Fitting a nanobody to a DUF4326 protein

A surface that mixes aromatic rings with acidic side chains poses an awkward chemical problem. A binder has to cover the greasy patches without stranding the nearby carboxylates, which give up water reluctantly. The site here, a largely helical face of a DUF4326 domain-containing protein from Alteripontixanthobacter maritimus, was such a surface, and the binder was a 121-residue nanobody. All structures and outcomes below were computed from models of the interface, not measured.

Target sequence: MTDKQINTRPVRVQLSRKKGWRLPPNTASVARPHKWGNPFVLEWNERLRRFQVIRGGLVLHQCKDRFEAAHFAVSGFDNEIVGNLPVEELRGKNLACWCRLDQPCHADVLLELANPTPSIKAHGGAL

Starting nanobody: DVQLQESGGGSVQAGGSLTLSCTASGLDLSKVAVGWYRQAPGKERELIATITISGVTSYKDSVQGRFIITRDNTGDNTKSTVTLQMNRLKPEDTAVYYCNTLEPGSGSPTWGQGTRVTVSS

Backbone model:
């Protein structure tokens, strides 16, 4: 018995430090310092009043808002990092990170790559 | 030597739709993350929609649900195009629209001339 049509597509989960919060079942953290973490990090620079995208101590991009900075960090992850990760290990799991769910996150890239669109899985006829 | 080209802008009444296109010479758009930006009169250019190499899309709240970014990644000697379908346009969407890559580090392409969108009430 293993009909799996009740599976929902895996989703992002936001980590929380609130008392009583627990990681949901079937969920993996992809936040730093896990191997899944995004080494492109964001820092606010108060003097410049800009968000900086940083990797290895090197400022790679600066921009006025977090939305843009987050996208550059995710793009760096997608372009330079994720290809070296065993993303198939994440198949079918929700992915948790600190990023707000309404903001871009490298977890989105991991979800997409780990769970390819099943235009056609070899259906067992299990509808 | 990368050249970005935006097209598809024009004048439209509020509630209307337009489709913008982004192409590039010197760069294969299927191999990079691409963003659409806009610059309204008197404002700084802002990122509003993105598509990653992996196909993940994201939108600023001001356009979420109305704009759709897509990329044709045929990849096989076919020119890749990134589009922005803009629906239910509002006067506040009036701006010059630009595309660019979203890769951190050096070598970002020079901005193209953009394509002007005017939405009248």
């Amino acid at each position: 018995m293993t009909d799996k049509q009740i599976n929902t597509r895996p989703v992002r989960v936001q980590l929380s430090r609130k008392k009583g919060w627990r990681l949901p079942p079937n969920t993996a953290s992809v936040a730093r310092p896990h191997k899944w973490g995004n080494p492109f990090v964001l820092e606010w620079n108060e003097r410049l009043r800009r968000f900086q995208v940083i990797r290895g101590g090197l400022v790679l991009h600066q921009c006025k808002d977090r939305f843009e900075a987050a996208h550059f960090a995710v793009s760096g992850f997608d372009n330079e990092i994720v290809g070296n990760l065993p993303v198939e290990e994440l198949r079918g799991k929700n992915l948790a990170c600190w990023c707000r769910l309404d903001q871009p996150c490298h977890a989105d890239v991991l979800l997409e790559l780990a769970n390819p669109t099943p235009s056609i899985k070899a259906h067992g006829g299990a509808l | 030597d990368v050249q970005l080209q935006e097209s598809g802008g024009g004048s439209v009444q509020a509630g209307g739709s337009l489709t913008l296109s982004c192409t590039a010479s010197g760069l294969d758009l299927s191999k990079v993350a691409v963003g659409w930006y806009r610059q309204a009169p008197g404002k700084e250019r802002e990122l509003i929609a993105t598509i990653t190499i992996s196909g993940v899309t994201s939108y600023k709240d001001s356009v979420q649900g109305r704009f759709i970014i897509t990329r044709d990644n045929t990849g096989d000697n076919t020119k890749s195009t990134v589009t922005l379908q803009m629906n239910r346009l509002k006067p506040e969407d009036t701006a010059v629209y630009y595309c660019n890559t979203l890769e951190p580090g050096s070598g970002s392409p020079t901005w193209g001339q953009g394509t002007r969108v005017t939405v009248s009430s």

Residues are numbered sequentially along each chain, not by an antibody scheme. At the start, the binder's framework lay against target Phe67, Glu68 and His71, CDR2 met target Asp78, and CDR3 reached target Leu60 and Phe72. Each round made substitutions in the parent sequence, the best design up to that point.

Round 1 paired S54K in CDR2 with P104Q in CDR3, and the variant was predicted to lose a great deal of affinity. Lys54 formed a salt bridge with target Asp78, which serine had hydrogen bonded. But binder Pro104 had nestled among target Phe40, Leu60, Phe72 and Gly76, and glutamine kept only the Phe40 packing, adding a hydrogen bond to the Phe72 backbone. Neighbors in both loops also lost backbone hydrogen bonds.

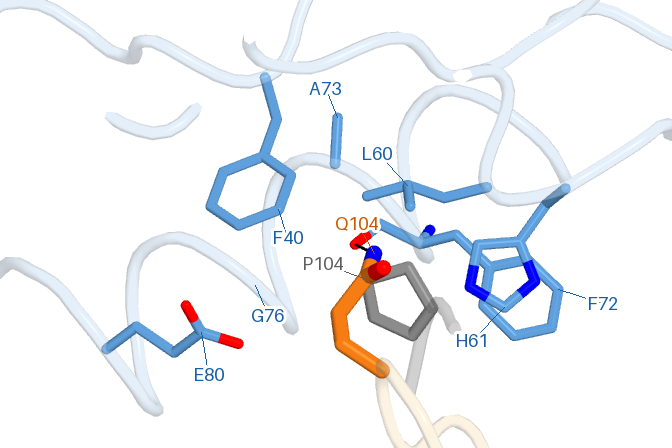
P104Q near target Phe40, Leu60 and Phe72, with the old side chain gray, the new one orange and target residues blue. Dashes in these pictures mark polar contacts in a single prediction; the text counts only contacts that most of the models share.

In round 2, predicted binding after S58F in CDR2 and L102V in CDR3 was stronger. Binder position 58 traded a hydrogen bond to target His71 for packing against His71, Val74, Asp108 and the target's own Pro104. Val102 kept leucine's contacts with target Phe72 and Ser75 and added His71. Burying the new ring plausibly helped, though the substitutions were not tested apart. This became the parent sequence.

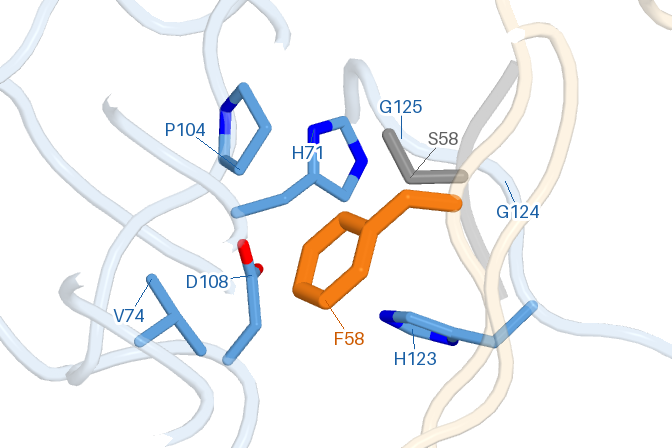
S58F beside target His71, Val74, Pro104 and Asp108.

Round 3 brought G105S and P109E, both in CDR3, which together were likely beneficial for binding. Gly105 had bonded backbone to backbone with target Leu60, whereas serine hydrogen bonded to target Glu80. Glu109 grazed target Phe72, where proline had made no steady contact. The pose also shifted, bringing binder Phe58 onto target Phe67 and binder Pro104 onto target Asn79, so no single contact explained the gain. Both substitutions were carried forward.

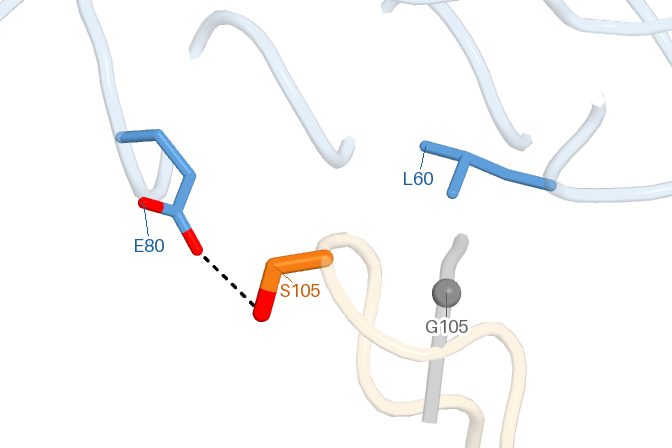
G105S with target Leu60 and Glu80.

According to the prediction, round 4's T52I in CDR2 and E109R in CDR3 made the binder worse at holding the target. Isoleucine packed against target Asp78 but could not replace threonine's hydrogen bond. Arg109 gained a salt bridge with target Glu68, yet this was not enough to rescue the pair.

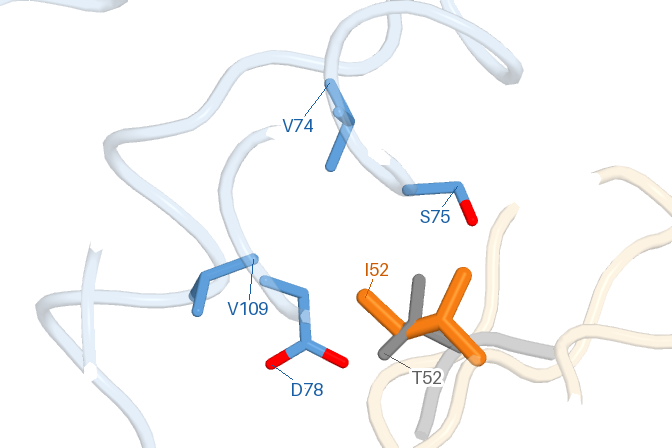
T52I among target Val74, Ser75 and Asp78.

With A33G in CDR1 and P104R in CDR3, the round 5 binder likely ranked below the parent sequence. Glycine, like alanine, only brushed target His71 and Ser75. Binder Pro104 had rested on target Ser75, Gly76 and Asn79, while arginine found no steady partner, suggesting that a compact ring suited this spot better than a long polar chain.

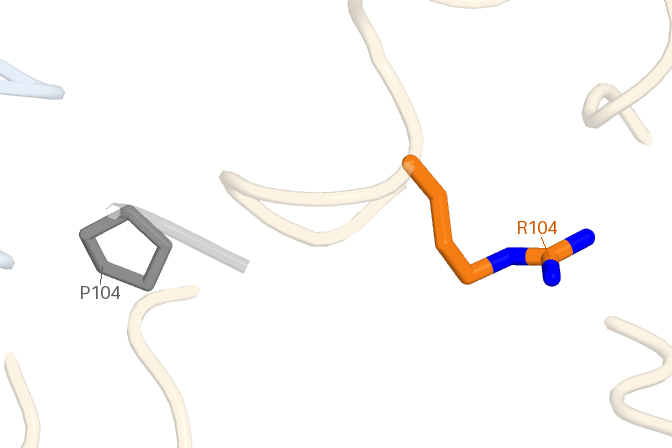
P104R, with the old binder laid onto the new pose and no target residue close enough to draw.

The round 6 variant, T52N with S105H, lost predicted affinity. Asparagine, although polar, failed to keep binder Thr52's hydrogen bond to target Asp78. His105 held on to target Glu80 and added packing on Leu60, but in the framework, binder Tyr37 stopped packing on target Glu68.

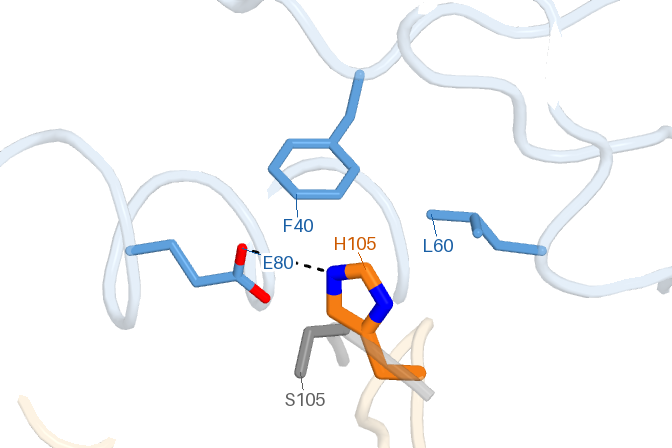
S105H near target Phe40, Leu60 and Glu80.

Modelled binding in round 7, after V56Y and F58V in CDR2, was much weaker. Val56 had touched target Asp108, Val109 and Glu112, and tyrosine retained only Asp108. Shrinking binder Phe58 gave up target Val74 and Asp108. Moving the aromatic ring along the loop apparently spoiled the fit at both positions.

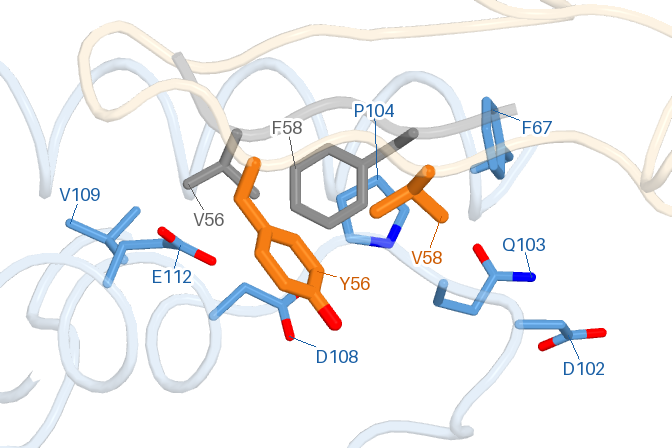
V56Y and F58V facing target Phe67, Pro104, Asp108, Val109 and Glu112.

Round 8 combined S54R, F58W and Y59L in CDR2, a set that was likely neutral for binding. Tryptophan kept phenylalanine's packing, reached target Gln103 and hydrogen bonded to target Asp108. Arg54 made a salt bridge with target Asp78, but the hydrogen bonds from binder positions 52 and 54 disappeared, so gains may have offset losses. Position 59 only skimmed target Phe67 either way. The parent sequence stayed.

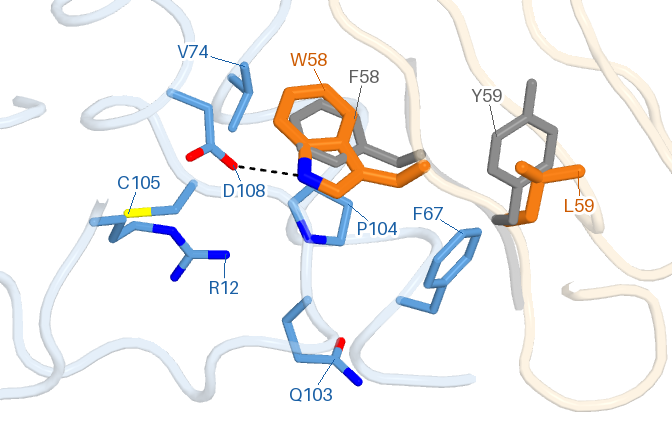
F58W and Y59L near target Phe67, Val74, Gln103 and Asp108.

In round 9, A33L, Y59S and E109F, spread over all three loops, were predicted to make the binder far worse at holding the target. Leu33 pressed on target His71 and Ser75, Ser59 remained peripheral, and Phe109 found no steady contact. Binder Tyr37 lost both its hydrogen bond and its packing with target Glu68, perhaps because the bulkier leucine displaced the framework.

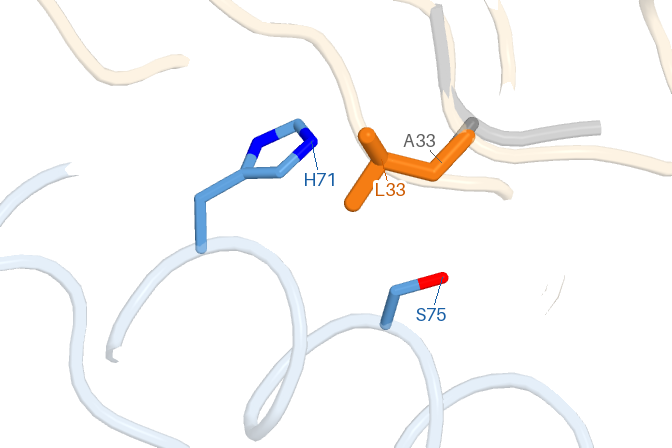
A33L beside target His71 and Ser75.

With S54F and V56L in CDR2, round 10 likely ranked below the parent sequence. Phe54 packed on target Asp78, Val109 and Leu113, while Leu56 let go of Val109. Binder positions 52, 53 and 54 all lost their hydrogen bonds to Asp78, and covering a carboxylate without polar partners is usually costly.

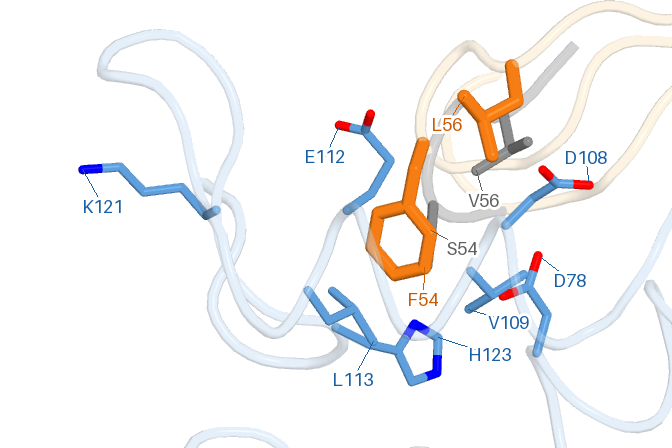
S54F and V56L near target Asp78, Val109, Glu112 and Leu113.

The round 11 variant, carrying V102F and S105G in CDR3, kept its predicted affinity. Phe102 extended valine's packing on target Phe72 to His61 and Ser75, without net benefit. Gly105 bonded to target Glu80 through its backbone, so the serine hydroxyl seemed dispensable. Neither substitution was retained.

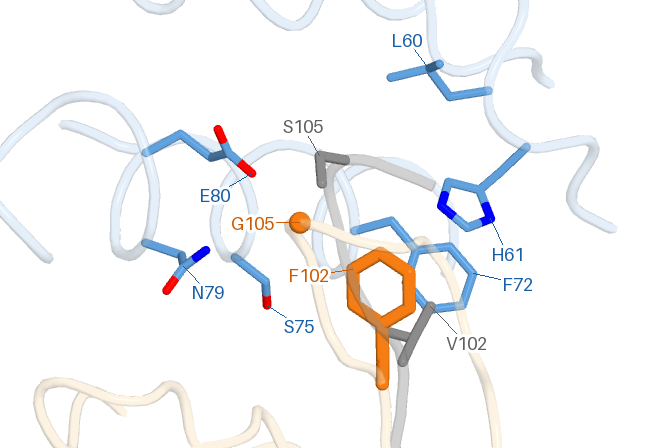
V102F and S105G near target His61, Phe72, Ser75 and Glu80.

In round 12, computed binding after T52K and S54G was much weaker. Lys52 turned to target His71 and Val74, and Gly54 merely grazed target Glu112. Both CDR2 positions had abandoned their hydrogen bonds to target Asp78, a probable reason for the drop.

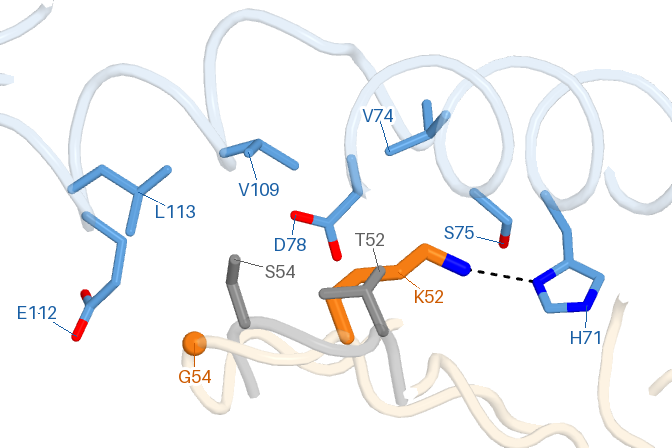
T52K and S54G around target His71, Val74, Asp78 and Glu112.

T52Q and F58Y, in round 13, were likely neutral for binding. Gln52 also left target Asp78, but hydrogen bonded to target His71 and the Ser75 backbone. Tyr58 kept most of the ring packing and bonded to target Asp108 and the Cys105 backbone. These new bonds may have compensated, and the parent sequence stood.

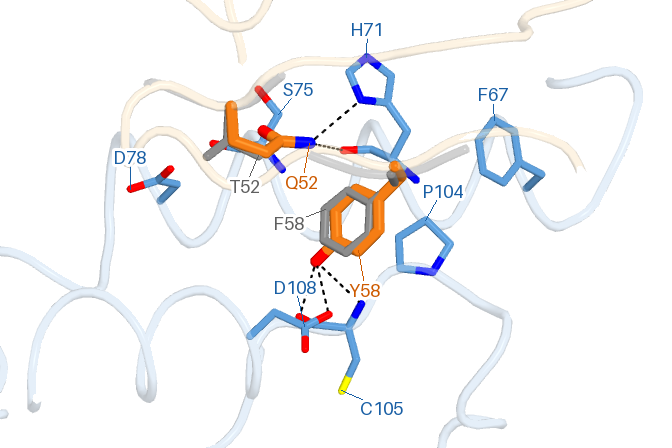
T52Q and F58Y with target His71, Ser75, Asp78, Cys105 and Asp108.

According to the prediction, round 14's V34I in CDR1 and I53V in CDR2 left the binder no better or worse. Position 34 still hardly touched target His71. Val53 lost isoleucine's packing on target Asn79 but kept the backbone hydrogen bond to Asp78, which needs no particular side chain.

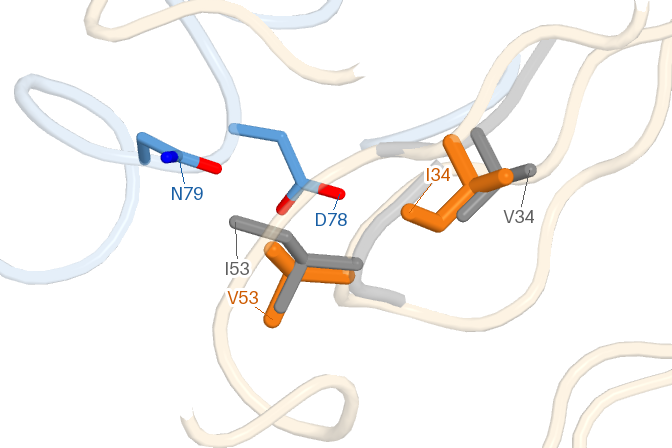
I53V and V34I, with target Asp78 and Asn79.

With S54H and S105A, the round 15 binder likely ranked alongside the parent sequence and did not replace it. His54 preserved serine's hydrogen bonds to target Asp78 and its packing on Leu113. Ala105 gave up the bond to target Glu80 with no evident net cost.

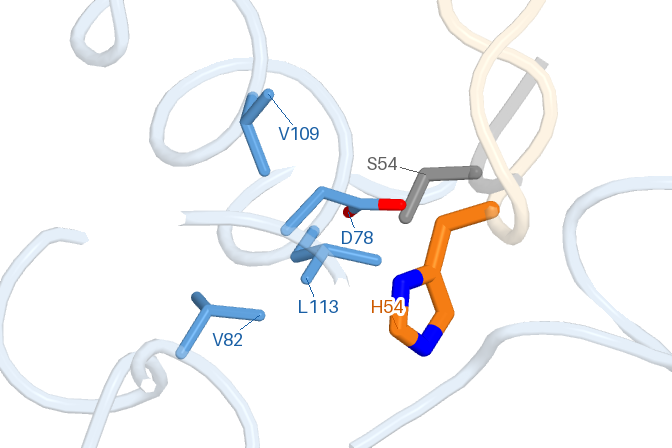
S54H among target Asp78, Val109 and Leu113.

The round 16 variant, with V32Y and A33P in CDR1 and I53K in CDR2, gained predicted affinity. Tyr32 came within grazing distance of target Asn79, and Pro33 packed on target Ser75, which alanine had only brushed. Lys53 kept isoleucine's contacts with target Asp78 and Asn79, and binder Lys31 gained a backbone hydrogen bond to Asn79. CDR1 seemed better seated, though the credit could not be divided. All three were kept.

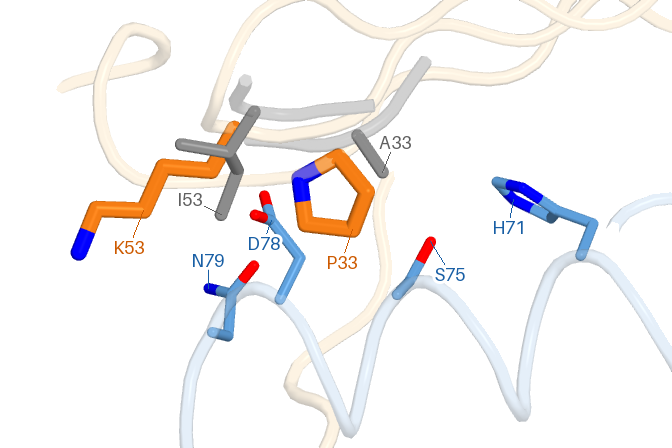
A33P and I53K near target His71, Ser75, Asp78 and Asn79.

That design was the best overall, carrying V32Y, A33P, I53K, S58F, L102V, G105S and P109E. Its interface was modelled with confidence, and it was predicted to bind far better than the starting nanobody.

Final nanobody: DVQLQESGGGSVQAGGSLTLSCTASGLDLSKYPVGWYRQAPGKERELIATITKSGVTFYKDSVQGRFIITRDNTGDNTKSTVTLQMNRLKPEDTAVYYCNTVEPSSGSETWGQGTRVTVSS

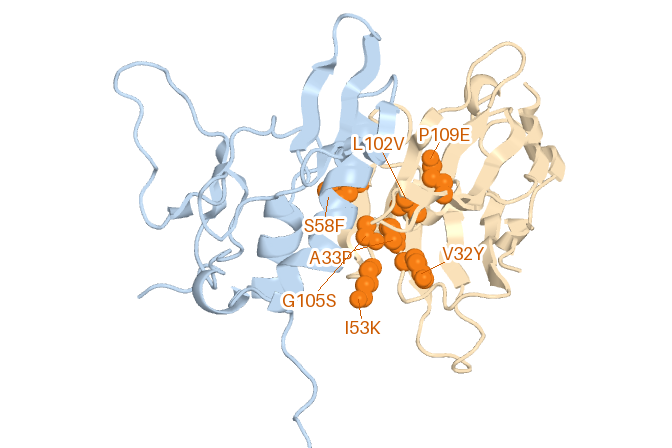
The final complex, with the target pale blue, the binder pale orange and side chains that differ from the start as orange spheres.

Since every round changed several residues, the lessons are inferences. The predictions favored an aromatic ring at binder position 58, over target Phe67, Val74, Pro104 and Asp108, with a compact valine at binder position 56. They favored hydrogen bonds to target Asp78 from binder Thr52, the backbone of 53, and serine or histidine at 54. Prolines suited binder positions 33 and 104, against target Ser75 and Gly76 respectively, while binder positions 102 and 105 allowed more variety. Beneath the loops, binder Tyr37 held target Glu68, Leu47 covered target Phe67 and His71, and Glu44 and Lys60 paired with target Lys64 and Asp65.

The models argued against stripping target Asp78 of polar partners without compensation, putting long polar chains at binder position 104, disturbing binder Tyr37, or counting on an added salt bridge to improve the fit.